The target is the preprotein translocase subunit SecD from Pseudomonadota, possibly a single domain of it.

Target sequence: MWRSGFVVGLLVVAGCSGPPPAPQGEWSCISDDGRLFVDVAYVGDGMKRGTARMTQSDGALDFDVQMTFQGIWALKADKLTESMTVEIVSAIANGAPMPVENQAVLRNGFGAEQVATVKVTGPDAMALINDVYGLSCTRA

Starting nanobody, numbered sequentially along the chain: QVQLVESGGGLVQAGGSLRLSCAASGFTLRFKVVAWYRQAPGKEREWVAAIFILINLTKYADSVKGRFTISRDNAKNTVYLQMNSLKPEDTAVYYCYVNSSGDYWGQGTQVTVSA

The two are predicted to dock like this:
């Protein structure tokens, strides 16, 4: 069973069963500004699903939005293209229900097609980065 | 490099209007909350207004409600503060602020309202 030097070059190809390569799997993610929390599953058939919470409570402009989503993803090289349908579970702004027009903009904003770069940052860690935000993710 | 640049300040008589701009470079404001603060001589910096750009959700300090309007232009990556019915008490340096992996402040623009 000696082929170790070869196997180092083939870590991706010939190894034992391990977690699927990023972005596949289940992840808990947080945005760079700490306001967006995402639990996401990227399934091998190109489906994604999960939950997200977007929250701020600094007193100036407060909101708490909880969402579920399901959608599609595809990876080409390190570019992840994804889109999804978003359902709002709850949406509070400044102590009151968020106006429906704001909720509609939020659904469309998160659901629209986006492209992110997948950066593997550790065996159970990745970052999803585009020109608008970055998510730091850890396998769940 | 992330930068916020305010403009549009100046001298105006009481009852007049000004429009301040906050232009961002080095990052996109769309998913950010942008706030305006002001500081009068000898006073603490105080919050004036804020906008969550993505959904156009806004909030105002009581002292400016009905007189000031915060708005956005995503194509220009810019936030505006329209200030109407200005009072001498609105005299201050006005700053825009974004929290995005850190605290980012502009250098400020002076607004002076004469009686």
């Amino acid at each position: 069973m000696w082929r170790s030097g070869f196997v180092v070059g083939l870590l991706v190809v010939a190894g034992c069963s391990g977690p699927p390569p990023a972005p596949q799997g289940e992840w808990s993610c947080i945005s760079d500004d700490g306001r967006l929390f995402v639990d996401v599953a990227y399934v091998g058939d190109g489906m994604k699903r999960g939950t997200a919470r977007m929250t701020q409570s600094d007193g100036a402009l407060d909101f708490d939005v909880q969402m579920t989503f399901q959608g599609i993803w595809a990876l080409k090289a390190d570019k992840l293209t994804e889109s999804m349908t978003v359902e709002i579970v709850s949406a509070i702004a400044n102590g009151a229900p968020m106006p429906v027009e704001n909720q509609a903009v939020l659904r469309n904003g998160f659901g629209a097609e986006q492209v992110a770069t997948v950066k593997v940052t550790g065996p159970d860690a990745m970052a999803l980065i585009n020109d608008v935000y970055g998510l730091s993710c850890t396998r769940a | 490099q992330v930068q916020l640049v305010e403009s549009g300040g100046g001298l105006v008589q009481a009852g007049g209007s000004l429009r301040l701009s906050c232009a961002a470079s080095g990052f996109t404001l769309r998913f950010k909350v942008v706030a305006w603060y002001r500081q009068a001589p000898g006073k603490e910096r105080e919050w004036v207004a804020a906008i969550f750009i993505l959904i156009n959700l806004t909030k105002y300090a009581d002292s400016v409600k009905g007189r000031f309007t915060i708005s956005r232009d995503n194509a220009k990556n810019t936030v505006y503060l329209q200030m109407n019915s200005l009072k001498p008490e609105d005299t201050a340096v006005y700053y825009c602020y974004v929290n995005s992996s850190g605290d980012y402040w502009g250098q400020g623009t002076q607004v002076t309202v004469s009686a």

All structures and binding effects here are predicted by computer, not measured.

True or false: F52I with L54I would favor binding over the starting design. False; predicted binding falls sharply. In the binder's CDR2 loop, Phe52 rests against the target's Met54 and Phe63, and Leu54 against the target's Phe110. The isoleucines keep the greasy character but branch closer to the backbone. The variant has no reliable pose, so their contacts are unknown.

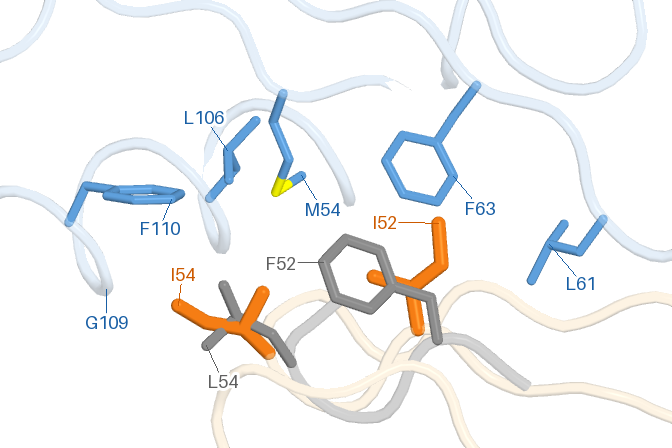
F52I and L54I near the target's Met54, Phe63 and Phe110, with old side chains gray, new ones orange and target residues blue. Dashes in these pictures mark polar contacts in a single prediction; the description keeps to bonds found in a majority of the models.

Before V33L and I51D go on the order sheet, do they hurt binding? Yes, badly, according to the prediction. The binder's Val33, in CDR1, sits against the target's Leu61 and Phe63, while its Ile51 only grazes that leucine. Extra bulk or a new charge beside this oily patch could be responsible, but no dependable pose emerges to tell us.

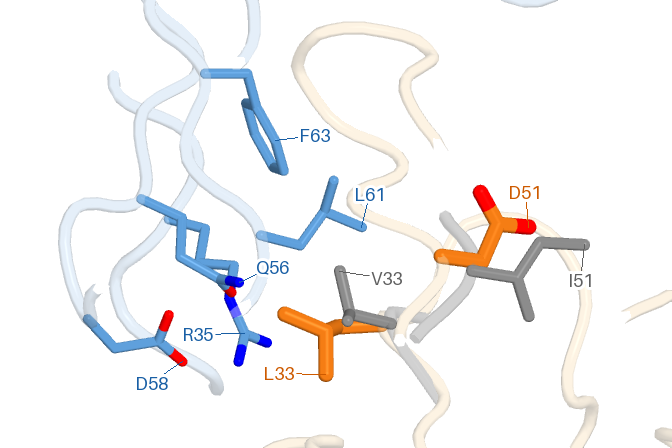
V33L and I51D, overlaid on the earlier pose, near the target's Leu61 and Phe63.

Would F52I with N56Y compromise the binder's hold? Yes, the modelled hold is far weaker. The binder's Asn56 starts at the fringe, brushing the target's Asn102, and the variant cannot be placed with confidence. F52I now features in two poor results, though never alone.

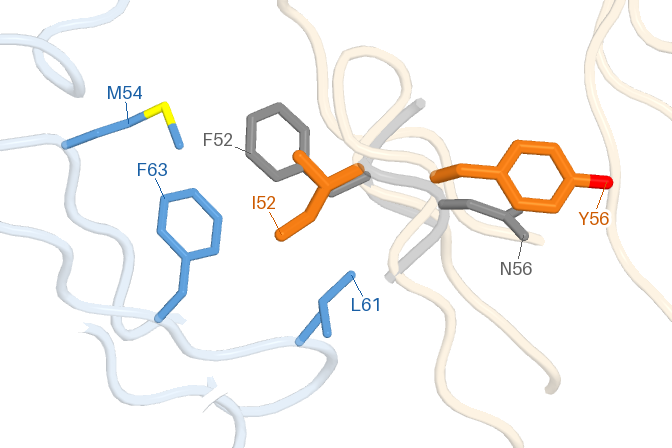
F52I and N56Y with the target's Met54, Leu61 and Phe63.

How does T28S with K59N look? Promising: predicted binding improves. In CDR1, Thr28 hydrogen-bonds to the backbone of the target's Asp131, whereas serine nestles against the target's Val132. In CDR2, Lys59 bonds to the target backbone at Gly59 and Ala60 and lies against Ala60, Leu61 and Asn94. The shorter asparagine keeps the Ala60 bond and the Asn94 contact. The contacts don't explain the gain, but both changes enter the working design.

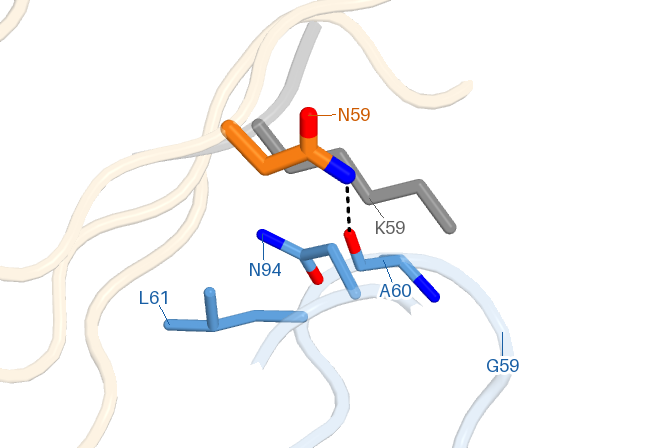
K59N beside the target's Gly59, Ala60, Leu61 and Asn94.

True or false: I51A with I55G would improve on the working design. False; binding is predicted to be much worse, with no trustworthy pose. The binder's Ile51 is peripheral, but its Ile55 fits against the target's Met98, Val105 and Leu106, and its backbone bonds to the target's Asn102. Glycine removes that side chain and loosens the loop, a plausible source of trouble.

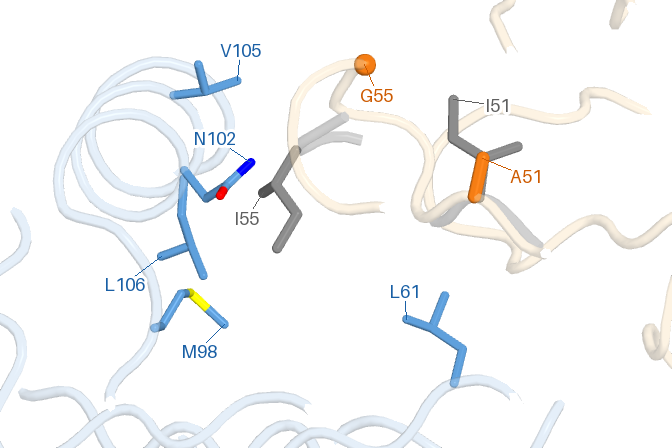
I51A and I55G, overlaid on the earlier pose, near the target's Leu61, Met98, Val105 and Leu106.

Would ordering I55F with L57V cost us binding? Yes, the computed loss is large. The new Phe55 trades the target's Val105 for Met54, Phe63 and Val65, and the binder's Phe31 and Leu54 also gain contacts. However, shortening the binder's Leu57 gives up the target's Leu61 and Phe63, leaving valine on Ala93 and Met98. Touching more of the target need not mean fitting it better.

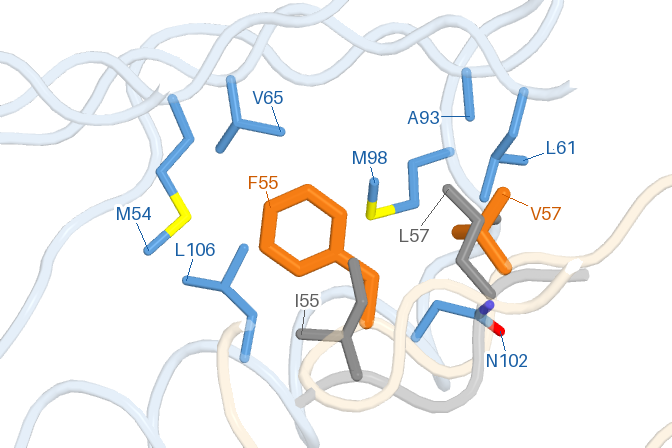
I55F and L57V among the target's Met54, Leu61, Val65, Ala93, Met98 and Leu106.

Are V33N and F52I likely to loosen the grip? Yes, severely in the model, which finds no convincing pose. In the working design, Val33 is surrounded by the target's Arg35, Gln56, Leu61 and Phe63. Polar asparagine may suit the greasy side of that niche poorly, although F52I is already under suspicion.

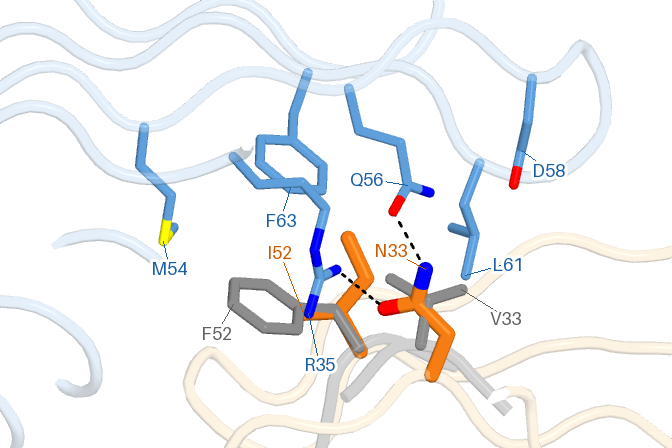
V33N and F52I near the target's Arg35, Met54, Gln56, Leu61 and Phe63.

What is the outlook for F52G with L54Y? Very poor; predicted binding deteriorates steeply. Glycine removes the ring lying on the target's Met54 and Phe63, while tyrosine puts a bulkier group where leucine meets the target's Phe110. With the pose uncertain, neither change can be singled out.

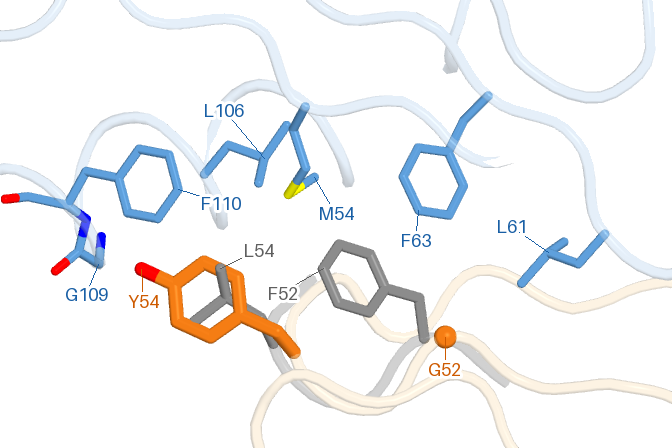
F52G and L54Y near the target's Met54, Phe63 and Phe110.

True or false: F31V with V33L would favor binding. False; the prediction is worse. The binder's Phe31 spans the target's Phe110, Val132 and Tyr133, but valine reaches only Val132. Leu33, despite being larger, loses the target's Arg35 and Phe63. A salt bridge from the binder's Lys32 to the target's Asp33 also goes, and new contacts from the binder's Phe52 and Ile55 apparently don't compensate.

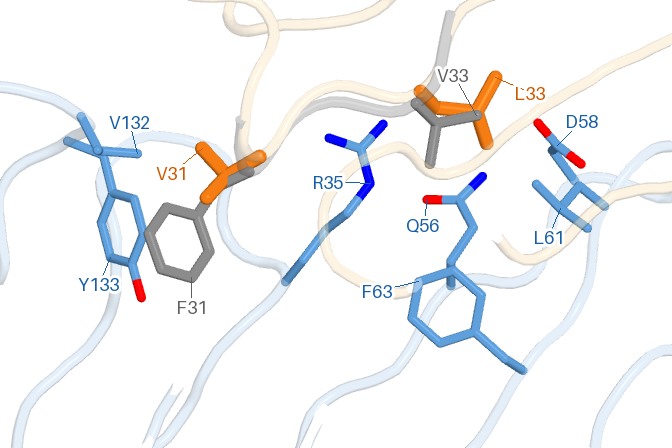
F31V and V33L with the target's Arg35, Leu61, Phe63, Val132 and Tyr133.

Before we order F31Q with F52R, does the pair hurt binding? Yes, predicted binding suffers greatly. The new Gln31 keeps the target's Val132 and Tyr133 but loses Phe110. The new Arg52 still lies on the target's Met54 and Phe63 and forms a salt bridge to its Asp33, while the binder's Lys32 loses that partner. One bridge merely replaces another, and polar groups against oily surfaces may carry a cost.

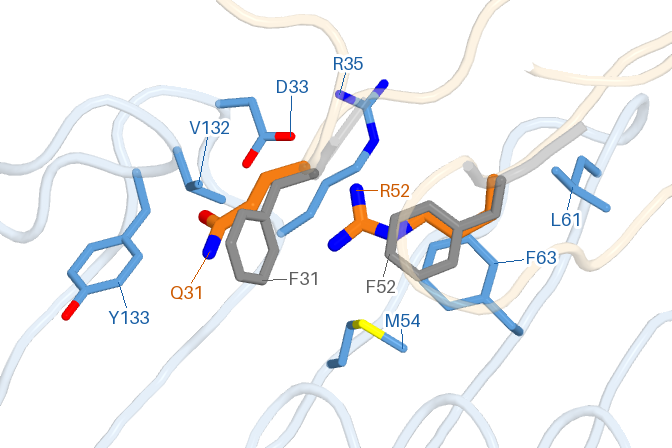
F31Q and F52R with the target's Asp33, Met54, Phe63, Val132 and Tyr133.

Would F52Y with L54S compromise the hold? Yes, it is expected to weaken. Tyrosine preserves phenylalanine's contacts, but the small, polar serine leaves the target's Phe110 and only skims its Val105. The binder's Lys32 again loses its salt bridge. Reduced hydrophobic packing from the binder's position 54 is a reasonable suspect.

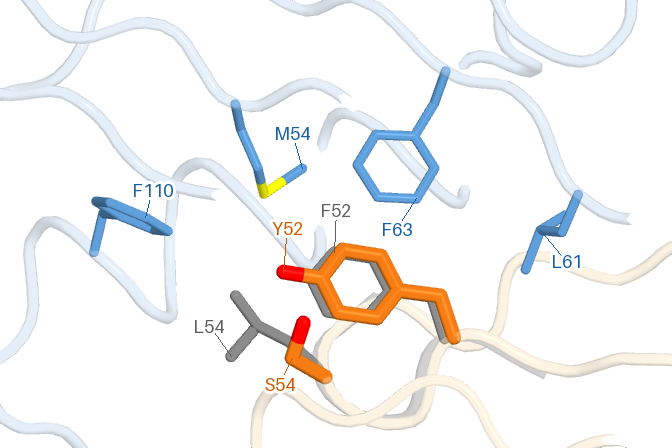
F52Y and L54S near the target's Met54, Phe63 and Phe110.

How do N56H and N59L look? Poor, with a large predicted drop. The binder's Asn56 now bonds through its backbone to the target's Asn102, but histidine hardly makes contact. Leucine gains the target's Leu61 yet cannot make the binder's Asn59 side-chain bond to the target's Ala60 backbone. The binder's Leu57 also slips off the target's Ala93. Those hydrogen bonds may help seat the loop.

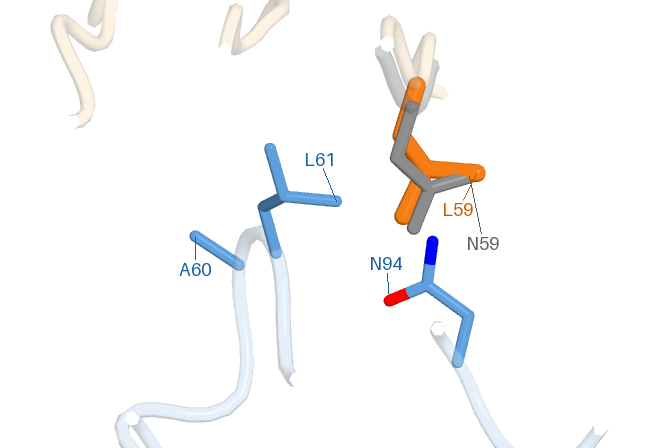
N59L beside the target's Ala60, Leu61 and Asn94.

True or false: V33I with L57Y would strengthen binding. False; the computed result is far worse. Isoleucine loses the target's Gln56, tyrosine loses the target's Phe63, and the binder's Asn59 parts from the target's Asn94. Both side chains grow while their contacts shrink, suggesting that shape matters more than bulk here.

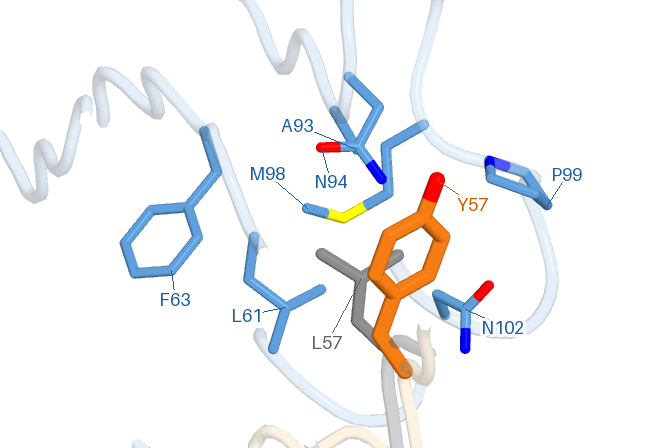
L57Y near the target's Leu61, Phe63, Ala93 and Met98.

If A50M and F52Y go on the order sheet, does binding suffer? Yes, it is predicted to decline. The binder's Ala50, in CDR2, touches the target's Leu61, and methionine adds the neighboring Ala60. Tyrosine again keeps the target's Met54 and Phe63. The binder's Ile55 gains a contact while its Lys32 loses the salt bridge, so the contacts give no clear explanation.

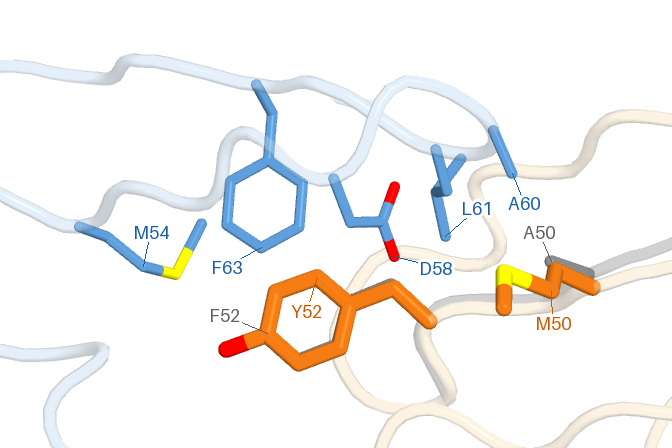
A50M and F52Y with the target's Met54, Ala60, Leu61 and Phe63.

Would L54V with I55F weaken the hold? Yes, by a wide margin in the prediction. Valine retreats from the target's Phe110, only brushing Val105 and Gly109. Phenylalanine picks up the target's Phe110 and Met54 but abandons Met98 and Val105, and the binder's Lys32 bridge disappears. Both variants with this ring fare badly, each alongside a shortened neighbor.

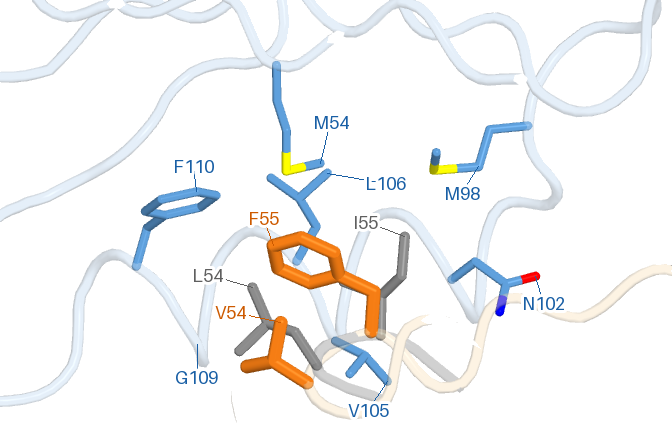
L54V and I55F among the target's Met54, Met98, Val105, Leu106 and Phe110.

How does F52S with N99R look? Encouraging: modelled binding improves. Serine keeps the target's Phe63 but releases Met54. The binder's Leu54 now reaches that methionine and the target's Leu106, and its Phe31 gains the target's Leu36. In CDR3, Asn99 has a backbone bond to the target's Arg35, whereas arginine just grazes Arg35 and the target's Asp33. Removing the ring may let neighbors settle in, though glycine's earlier result warns that smallness is no guarantee. Both changes are carried forward, with the credit unresolved.

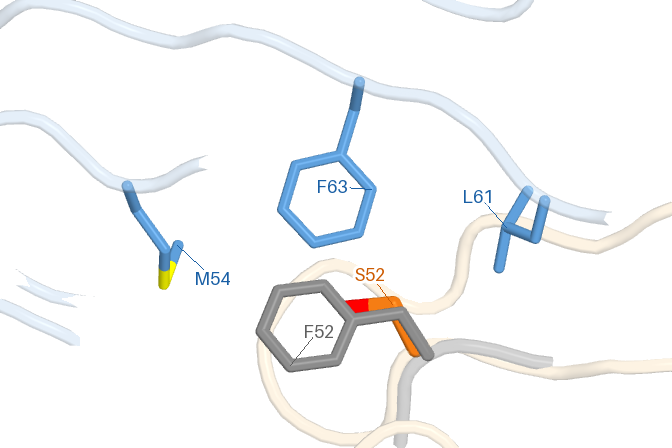
F52S near the target's Met54, Leu61 and Phe63.

True or false: F31M with I55L would favor binding. True, as predicted, and both join the working design. Methionine keeps the target's Val132 and Tyr133 while giving up Leu36 and Phe110. Leucine retains isoleucine's current contacts with the target's Met54, Phe63, Met98 and Leu106, plus the backbone bond to Asn102. The binder's Arg99 gains a hydrogen bond to the target's Asp33 backbone, although the binder's Lys32 loses its bridge to that residue and its Ser52 leaves the target's Phe63. These hydrophobic replacements may simply fit more comfortably.

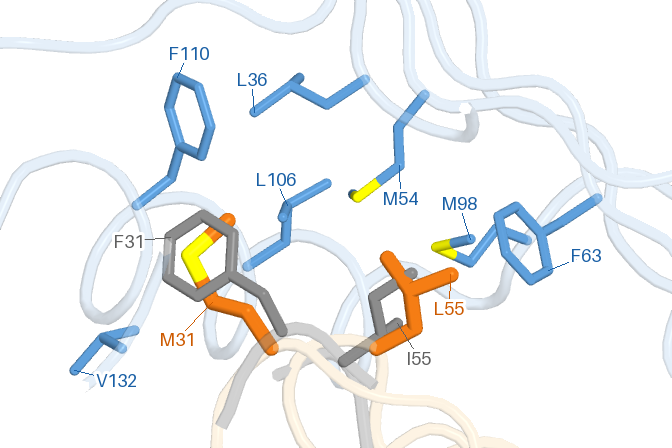
F31M and I55L among the target's Leu36, Met54, Phe63, Met98, Leu106, Phe110 and Val132.

Before ordering F27Y with V33I, should we expect harm? Yes, predicted binding drops heavily. In CDR1, Phe27 scarcely reaches the target's Asp131, while tyrosine gains a hydrogen bond to the target's Asp32. Isoleucine touches the same target residues as valine: Arg35, Leu61 and Phe63. The contacts don't account for the loss, but every variant replacing the binder's Val33 has fared worse.

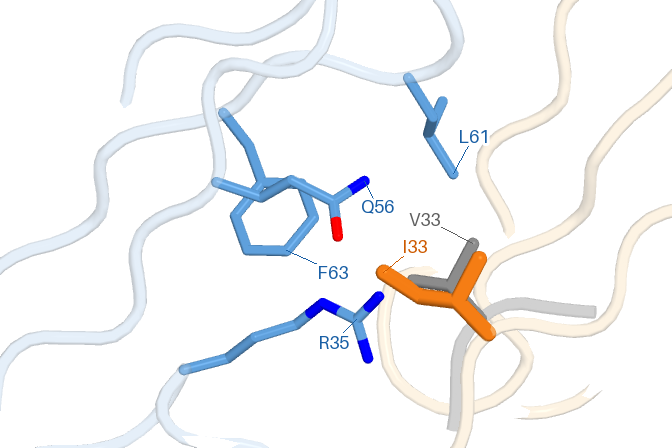
V33I beside the target's Arg35, Gln56, Leu61 and Phe63.

The best design combines T28S, F31M, F52S, I55L, K59N and N99R. It has a confidently modelled interface and is predicted to bind far better than the start.

Final sequence: QVQLVESGGGLVQAGGSLRLSCAASGFSLRMKVVAWYRQAPGKEREWVAAISILLNLTNYADSVKGRFTISRDNAKNTVYLQMNSLKPEDTAVYYCYVRSSGDYWGQGTQVTVSA

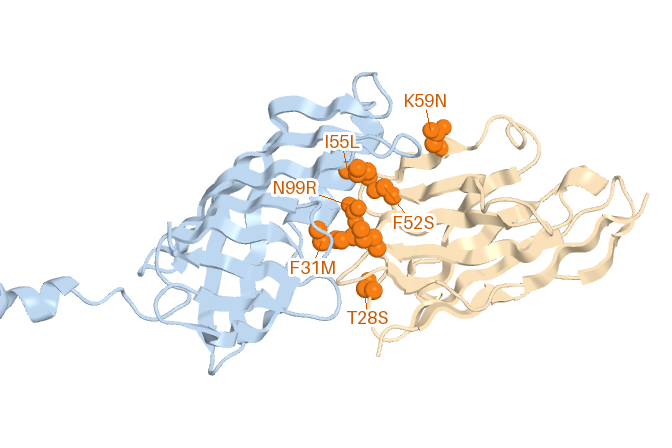
The final complex, with the target pale blue, the binder pale orange and side chains that differ from the start as orange spheres.

The predictions favor medium-sized, nonaromatic hydrophobic side chains across this target's oily face. The binder's Leu54 and Leu55 together cover the target's Met54, Phe63, Met98, Leu106 and Gly109, and its Leu57 covers Ala93 and Met98. The binder's compact Val33 and Ala50 meet the target's Leu61, its framework Trp47 rests on the target's Ala60, and its Met31 lies on the target's Val132 and Tyr133. Serine works at binder position 52, at least alongside Arg99.

Around that core, the models favor polar anchors. The binder's Ser28, Asn59 and Arg99 bond to the target backbone at Asp131, Ala60 and Asp33, respectively, although Arg99 also sits near the like-charged target Arg35. The backbone of binder residues 55 and 56 bonds to the target's Asn102, and the binder's Lys32 now pairs with the target's Asp32.

The predictions discourage replacing the binder's Val33, Leu54 or Leu57, putting glycine or phenylalanine at its position 55, or swapping its Asn59 for leucine. At binder position 52, variants with isoleucine, glycine, arginine or tyrosine all fare worse. Because every change was tested with a partner, these are preferences for combinations, and an extra contact alone is no reason to expect tighter binding.